# Shaping an antibody interface against Cse60

The target is Cse60, a sporulation protein from Bacillaceae. The site considered here spans one face of a helix, the neighbouring strands and adjoining loop residues, and the binder is an antibody Fv with a heavy and a light chain.

Target sequence: MYEAKGFQSTDFAELIRIVNDFLGALEEGKLIDVKYNAVPLTVSMHTEYGVNPDTKYTAMIIIKK

Starting Fv: VH: EVQLVESGAEVKKPGSSVKVSCKASGYTFDDATIHWVRQAPGQGLEWMGGIFVFVDKTYYAQKFQGRVTITADESTSTAYMELSSLRSEDTAVYYCARHDISSSGPLDVWGQGTTVTVSS VL: QSALTQPASVSGSLGQSVTISCTGTSSNFGADNRLSWYQQHPGKAPNLMIYETKRQSGVSNRFSGSKSGNTASLTISGLQAEDEADYYCSSSKGAINVVFGGGTKLTVL

Co-folded model of the target and the binder:
């Protein structure tokens, strides 16, 4: 049975640490793939000065259960 | 609302075992790790171990290796900690606590604590 | 296991600032470690206050955390009577390796 687990952060280094923490808990042979995306975030309309779009980093880890 | 509700207080004799339950609600049970932390009277917090529910993997502090067994039942959203060969110094409050896997470290929700008293 | 070292007690007057230190080794303060602070009132479960430097929801901005070298610090400004509690630092590595400091009793004078 395959399953997917998603993680996200606006800090790339934090995402990598989270992914590594999860992978370190997996039994050998259970990892199938890691899918990575970077997604622009919508700027809030309520900011006084505007806000540069932020980036959300995402990882989807596919495992065999 | 995320909650962890633990089983009631226990009084045990030395040499016996205790099994404390921790029922989770308000979130998807296997999206988190459940940890067990104890506190003897007047003492600090002591991590005992935890279970990474999604991958069904347990971890134990070296001090408790061989005496503690941590399990989870996904069908009831309940984690368990069993401590064997009880001694008087195991008298403590036993907490369960949740770690959201996406944050890598904090214990953000705690059970109310289960008092275990070991007396002859 | 390496323990994190905290002072046993600190005190301050209403309205003052206090800092609680938490000192460990490089094994507690490596790049893969995460530091947290918990507040515990008598008879109650610990409550997460700070994760790294990020305050948790509902935590007053009077609480702040910092980290330098092998030392983390919790600073509480504008001390209030309700701040009188035990405070614990914690270091974790991955989802699974958790170490607590010995705790610090804060007395508000």

Every structure and effect described here is predicted, and none rests on a binding measurement. Numbering is sequential along each chain, and antibody residues are labelled heavy or light.

In the starting design, which is the first lead, heavy Phe52, Phe54, Val55 and Lys57 of CDR-H2 lie over the region around target Phe22 and Ala25. CDR-H3 reaches target Phe7 and Ile18, heavy Asp31 forms a salt bridge with target Lys5, and light Arg34 sits against target Arg17 despite their like charges.

## 1. Heavy I101Q

Heavy I101Q, in CDR-H3, ranks about level with the current lead. Glutamine keeps the isoleucine's contact with target Phe7 and also reaches Gln8, hydrogen bonding to its backbone. The cost of taking an amide out of water may offset the new bond. The mutation is not kept.

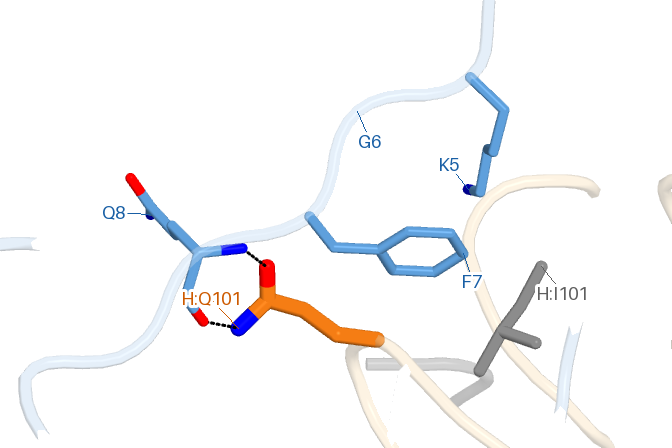
Heavy I101Q, with the old side chain in gray, the new one in orange, and target Lys5, Gly6, Phe7 and Gln8 in blue. Dashes in these pictures mark polar contacts in a single prediction; the text follows the consensus of the predictions, so the two can differ.

## 2. Heavy Y59W/I101H

The pair heavy Y59W/I101H is expected to hurt. In the current lead, heavy Tyr59 of CDR-H2 grazes target Ala25, and heavy Ile101 rests against target Phe7. The new rings may fit these spaces poorly, but the candidate cannot be placed reliably, so the cause remains open.

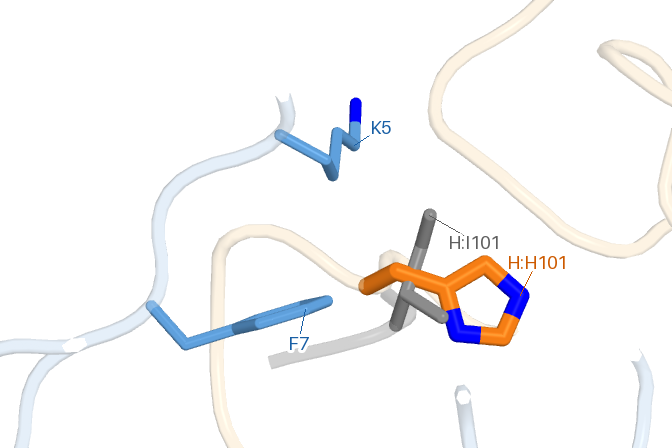
Heavy I101H, laid onto the earlier design's pose, beside target Lys5 and Phe7.

## 3. Heavy S103T

With heavy S103T, in CDR-H3, predicted binding is essentially unchanged. Serine has no consistent partner, and threonine, one methyl group larger, only brushes target Ile18. A salt bridge appears between light Arg34 and target Asp21 without evident benefit, and the starting design remains the lead.

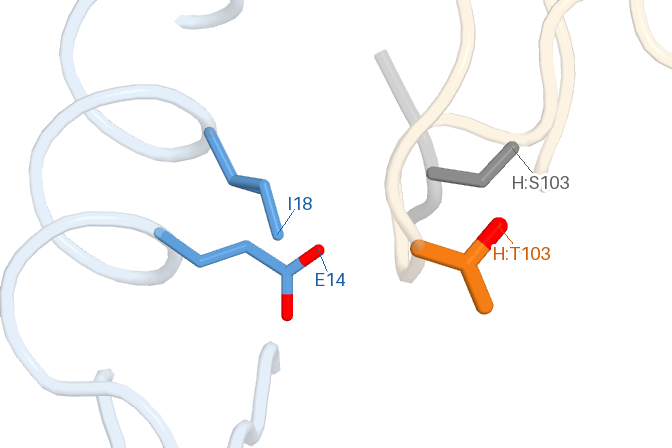
Heavy S103T near target Glu14 and Ile18.

## 4. Heavy K57R/S103T

Heavy K57R/S103T ranks better and becomes the current lead. Where lysine simply leaned on target Ala25, heavy Arg57 hydrogen bonds to the backbone of target Ala25 and Leu26 and lies against Glu27. Heavy Tyr59 now also settles against target Ala25 and bonds to its backbone.

Heavy Thr103 and light Arg34 behave as in candidate 3. Since S103T alone is neutral, the arginine probably supplies the gain. Its guanidinium group offers several hydrogen bond donors, well suited to the free carbonyls at the end of a helix.

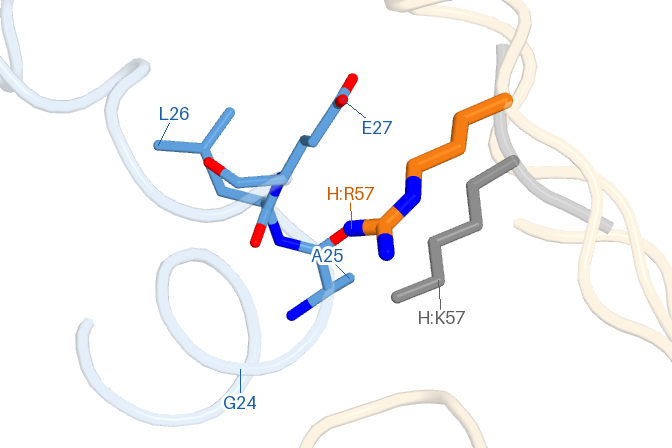
Heavy K57R alongside target Gly24, Ala25, Leu26 and Glu27.

## 5. Heavy S104N

The predicted effect of heavy S104N is negative, and the lead keeps its serine. This CDR-H3 residue lightly touches Glu14, Arg17, Ile18 and Asp21 on the target helix. A larger amide may crowd that surface, although there is no dependable model of the complex to confirm it.

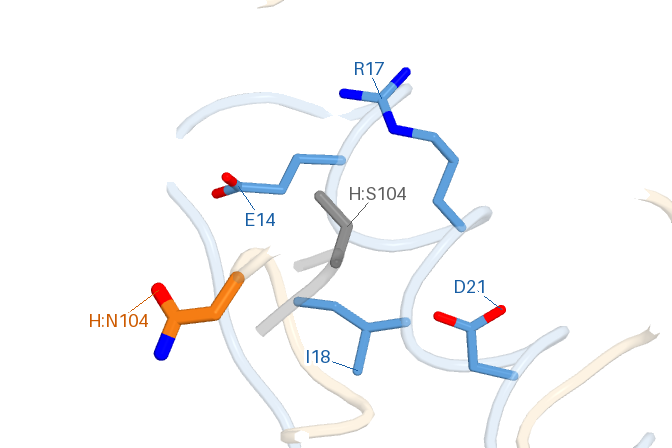
Heavy S104N, superimposed on the earlier design's pose, with target Glu14, Arg17, Ile18 and Asp21.

## 6. Heavy F52I/I101V

A candidate carrying heavy F52I/I101V is less likely to bind, by the model, and is set aside. In the current lead, both positions contact target Phe22, and heavy Phe52 also covers target Ala25. The replacements are hydrophobic but smaller, so they may leave gaps. The binding geometry is uncertain, and neither mutation can be blamed alone.

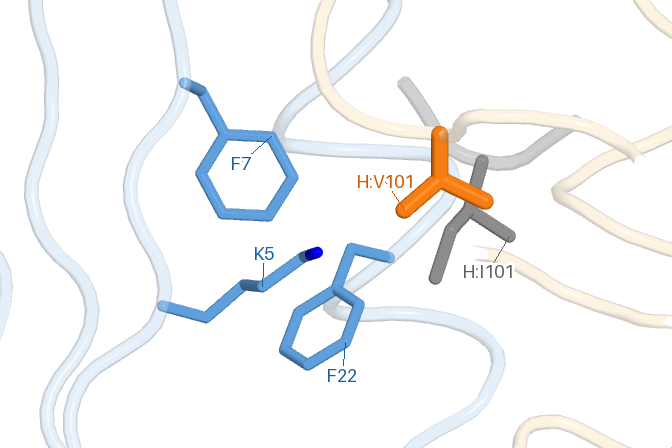
Heavy I101V with target Lys5, Phe7 and Phe22.

## 7. Heavy F54I/T103D

Heavy F54I/T103D is predicted to weaken binding and is not retained. Heavy Phe54 nestles among target Lys5, Phe22 and Ile63, with a backbone hydrogen bond to Lys65, while heavy Thr103 skims target Ile18. Isoleucine may cover less surface than the ring, and aspartate would put a charge near a nonpolar side chain. Without a trustworthy pose, either explanation is possible.

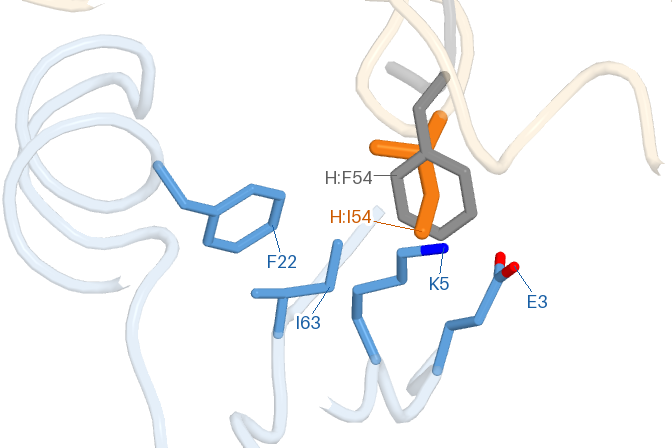
Heavy F54I among target Glu3, Lys5, Phe22 and Ile63.

## 8. Heavy Y59V/S102N

The combination heavy Y59V/S102N ranks far better, and both mutations pass into the current lead. Heavy Val59 gives up the tyrosine's packing and hydrogen bond with target Ala25. In CDR-H3, heavy Asn102 exchanges the serine's contact with target Phe7 for glancing contacts with target Lys5 through Gln8 and with Ile18.

Their neighbours adjust. Heavy Val55 and Arg57 gain packing against target Ala25, and the arginine bonds to the backbone of target Gly24 while releasing Leu26 and Glu27. Heavy Ile101 leaves target Phe22. The loops may be seated more comfortably, but these exchanges do not readily explain so large a gain or show which mutation produces it.

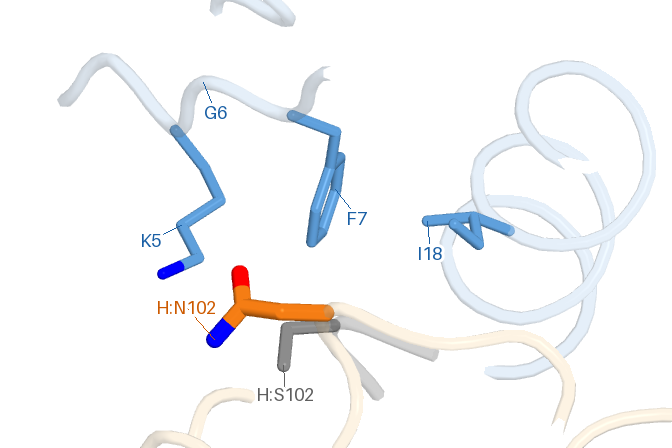
Heavy S102N facing target Lys5, Gly6, Phe7 and Ile18.

## 9. Heavy V55L

Heavy V55L is predicted to strengthen binding and is carried forward. This CDR-H2 position touches target Phe22, Ala25 and Leu26 both before and after, so the longer leucine plausibly fills the same hydrophobic patch more completely.

Changes elsewhere may contribute. Heavy Ser104 gains a backbone hydrogen bond to target Glu14, and light Glu52 forms a salt bridge with target Arg17. Heavy Arg57 meanwhile loses its bond to target Gly24 and its packing against Ala25.

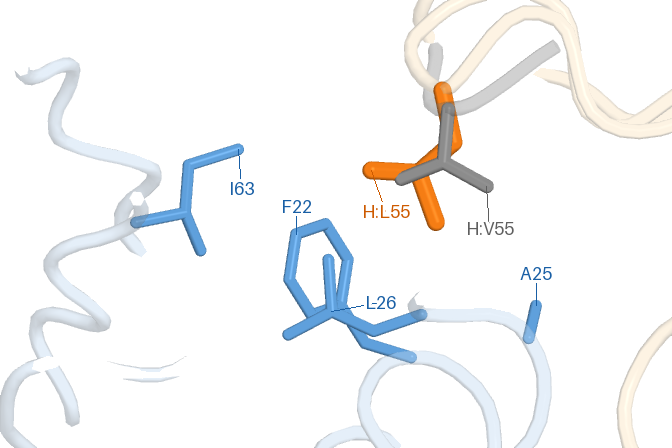
Heavy V55L with target Phe22, Ala25, Leu26 and Ile63.

## 10. Heavy L55D

Heavy L55D ranks far worse, so leucine stays. No reliable complex emerges, but the leucine's partners, target Phe22, Ala25 and Leu26, suggest a reason. A carboxylate placed among them would have to shed water, and these nonpolar side chains could offer no compensating charge or hydrogen bond.

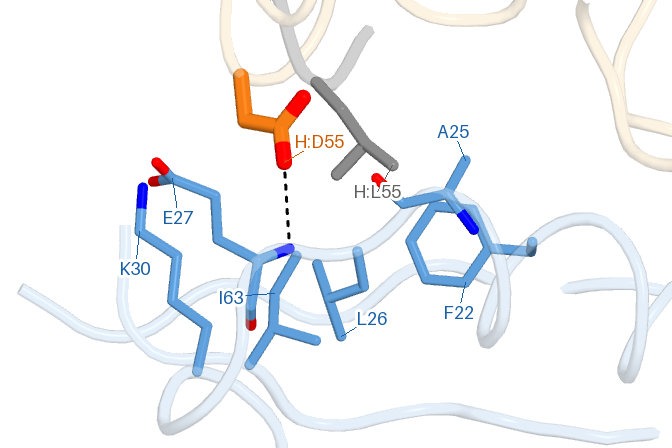
Heavy L55D with target Phe22, Ala25, Leu26, Glu27, Lys30 and Ile63.

## 11. Light R34K

Light R34K, in CDR-L1, is expected to hurt and is not adopted. Lysine preserves the salt bridge to target Asp21 and the packing against Arg17, and it avoids the close approach of like charges. However, heavy Ser104 loses its hydrogen bonds to target Glu14, and light Glu52 loses its salt bridge to target Arg17. Light Arg34 may therefore help position the surrounding loops in a way that charge alone cannot.

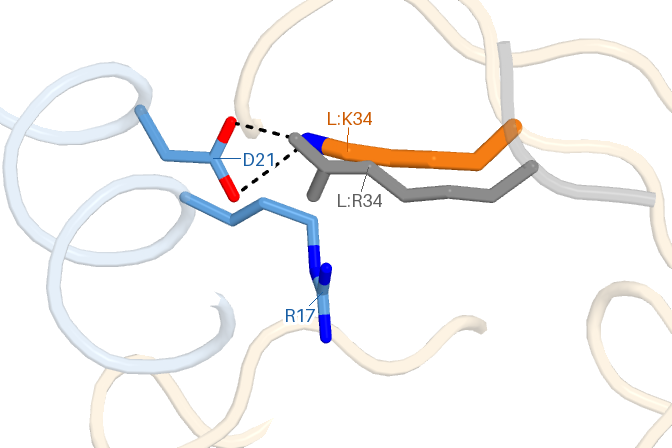
Light R34K next to target Arg17 and Asp21.

## 12. Heavy F54Q/R57W

For heavy F54Q/R57W, the predicted effect is strongly negative, and the lead stands. Glutamine removes the ring that lies against target Glu3, Lys5 and Phe22, while tryptophan is unlikely to reproduce the arginine's hydrogen bond to the backbone of target Ala25. Either loss could matter, but the candidate's placement is too uncertain to say more.

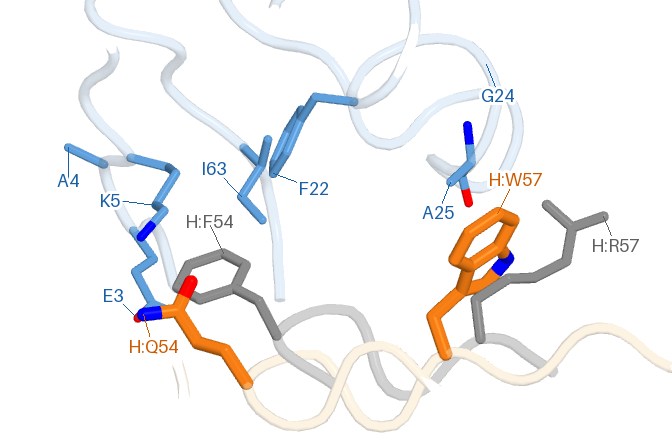
Heavy F54Q/R57W, laid onto the earlier design's pose, with target residues including Glu3, Lys5, Phe22 and Ala25.

## 13. Light E52Q

Light E52Q, in CDR-L2, makes no appreciable difference to the ranking, and the lead keeps glutamate. Removing the charge abolishes the salt bridge to target Arg17, which also loses its packing with light Arg34 and a hydrogen bond from light Tyr51. Heavy Ser104 forms a hydrogen bond to it instead. The salt bridge thus appears dispensable, perhaps because water or other polar groups can take its place.

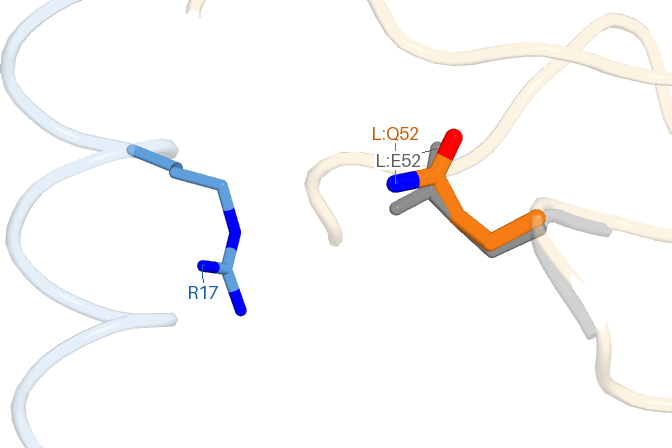
Light E52Q beside target Arg17.

## 14. Heavy R57L/S104R

By the model, heavy R57L/S104R is far less likely to bind, and it is dropped. The leucine side chain cannot replace the hydrogen bond from heavy Arg57 to target Ala25. Heavy Ser104 bonds to target Glu14 and lies against Arg17, so an arginine here would bring bulk and positive charge close to another cation. Both explanations are inferences, as no convincing pose is found.

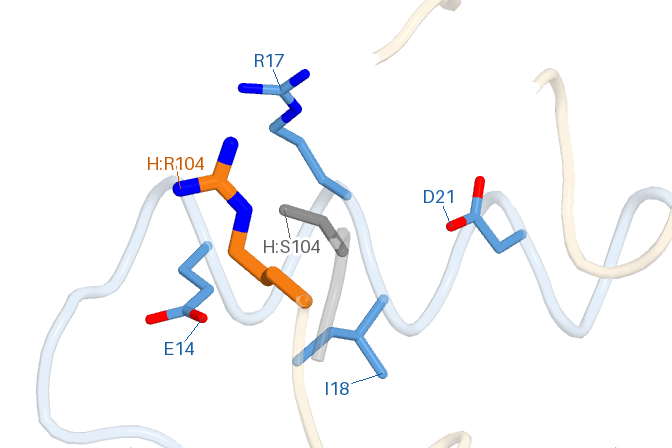
Heavy S104R with target Glu14, Arg17, Ile18 and Asp21.

## 15. Heavy F52S

Heavy F52S is predicted to weaken binding greatly, so phenylalanine is retained. The ring covers target Phe22 and Ala25, whereas serine makes no lasting contact. Heavy Arg57 and Ile101 pick up some packing, but the backbone bond from heavy Ser104 to target Glu14 disappears, as do the links from light Tyr51 and Glu52 to target Arg17. The ring seems both to bury nonpolar surface and to steady the wider interface.

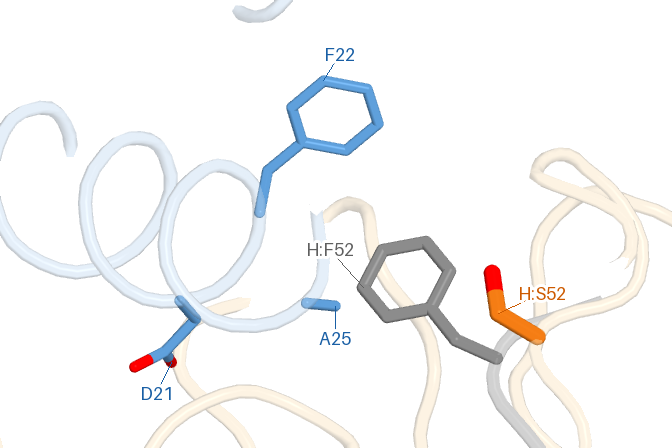
Heavy F52S opposite target Asp21, Phe22 and Ala25.

## 16. Heavy L55Q/N102F

Heavy L55Q/N102F ranks far worse and leaves the lead unchanged. Glutamine brings a polar group to target Phe22, Ala25 and Leu26, recalling the aspartate of candidate 10. Phenylalanine may also be too large where heavy Asn102 just reaches target Gly6, Phe7 and Ile18. The complex is poorly defined, and the two effects cannot be separated.

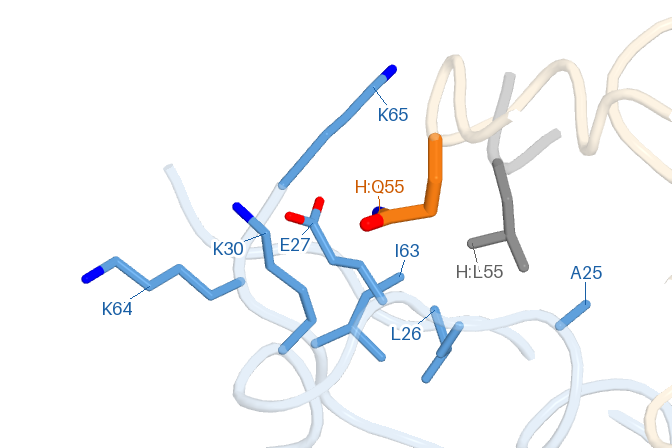
Heavy L55Q with target residues including Ala25, Leu26, Glu27 and Ile63.

## The resulting design and what Cse60 favors

Candidate 9 is the best overall. It carries heavy V55L/K57R/Y59V/S102N/S103T, ranks far better than the starting design, and has a confidently predicted interface.

Final Fv: VH: EVQLVESGAEVKKPGSSVKVSCKASGYTFDDATIHWVRQAPGQGLEWMGGIFVFLDRTVYAQKFQGRVTITADESTSTAYMELSSLRSEDTAVYYCARHDINTSGPLDVWGQGTTVTVSS VL: QSALTQPASVSGSLGQSVTISCTGTSSNFGADNRLSWYQQHPGKAPNLMIYETKRQSGVSNRFSGSKSGNTASLTISGLQAEDEADYYCSSSKGAINVVFGGGTKLTVL

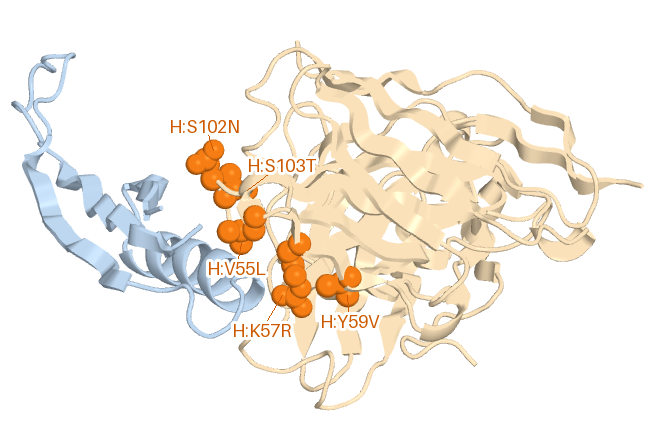
The whole final complex, with the target in pale blue, the binder in pale orange, and side chains that differ from the start as orange spheres.

Above all, the predictions favor hydrophobic coverage of target Phe22, Ala25 and Leu26 by CDR-H2. Single mutations support phenylalanine at heavy 52 and leucine at heavy 55. Paired mutations point, less directly, to phenylalanine at heavy 54 and to arginine at heavy 57 as a donor to the target backbone. Heavy Val59 and Asn102 are favored together, though their separate roles are unresolved.

Around this core, the favored contacts are polar. Heavy Asp31 pairs with target Lys5, although it is never varied, a small serine at heavy 104 bonds to target Glu14, and arginine is preferred to lysine at light 34, opposite target Asp21. There is some latitude, since glutamine at heavy 101 or light 52 and threonine at heavy 103 each change little.

The predictions argue most clearly against a negative charge at heavy 55 or a small polar residue at heavy 52. They also discourage larger side chains at heavy 104, where the binder runs close to the target helix.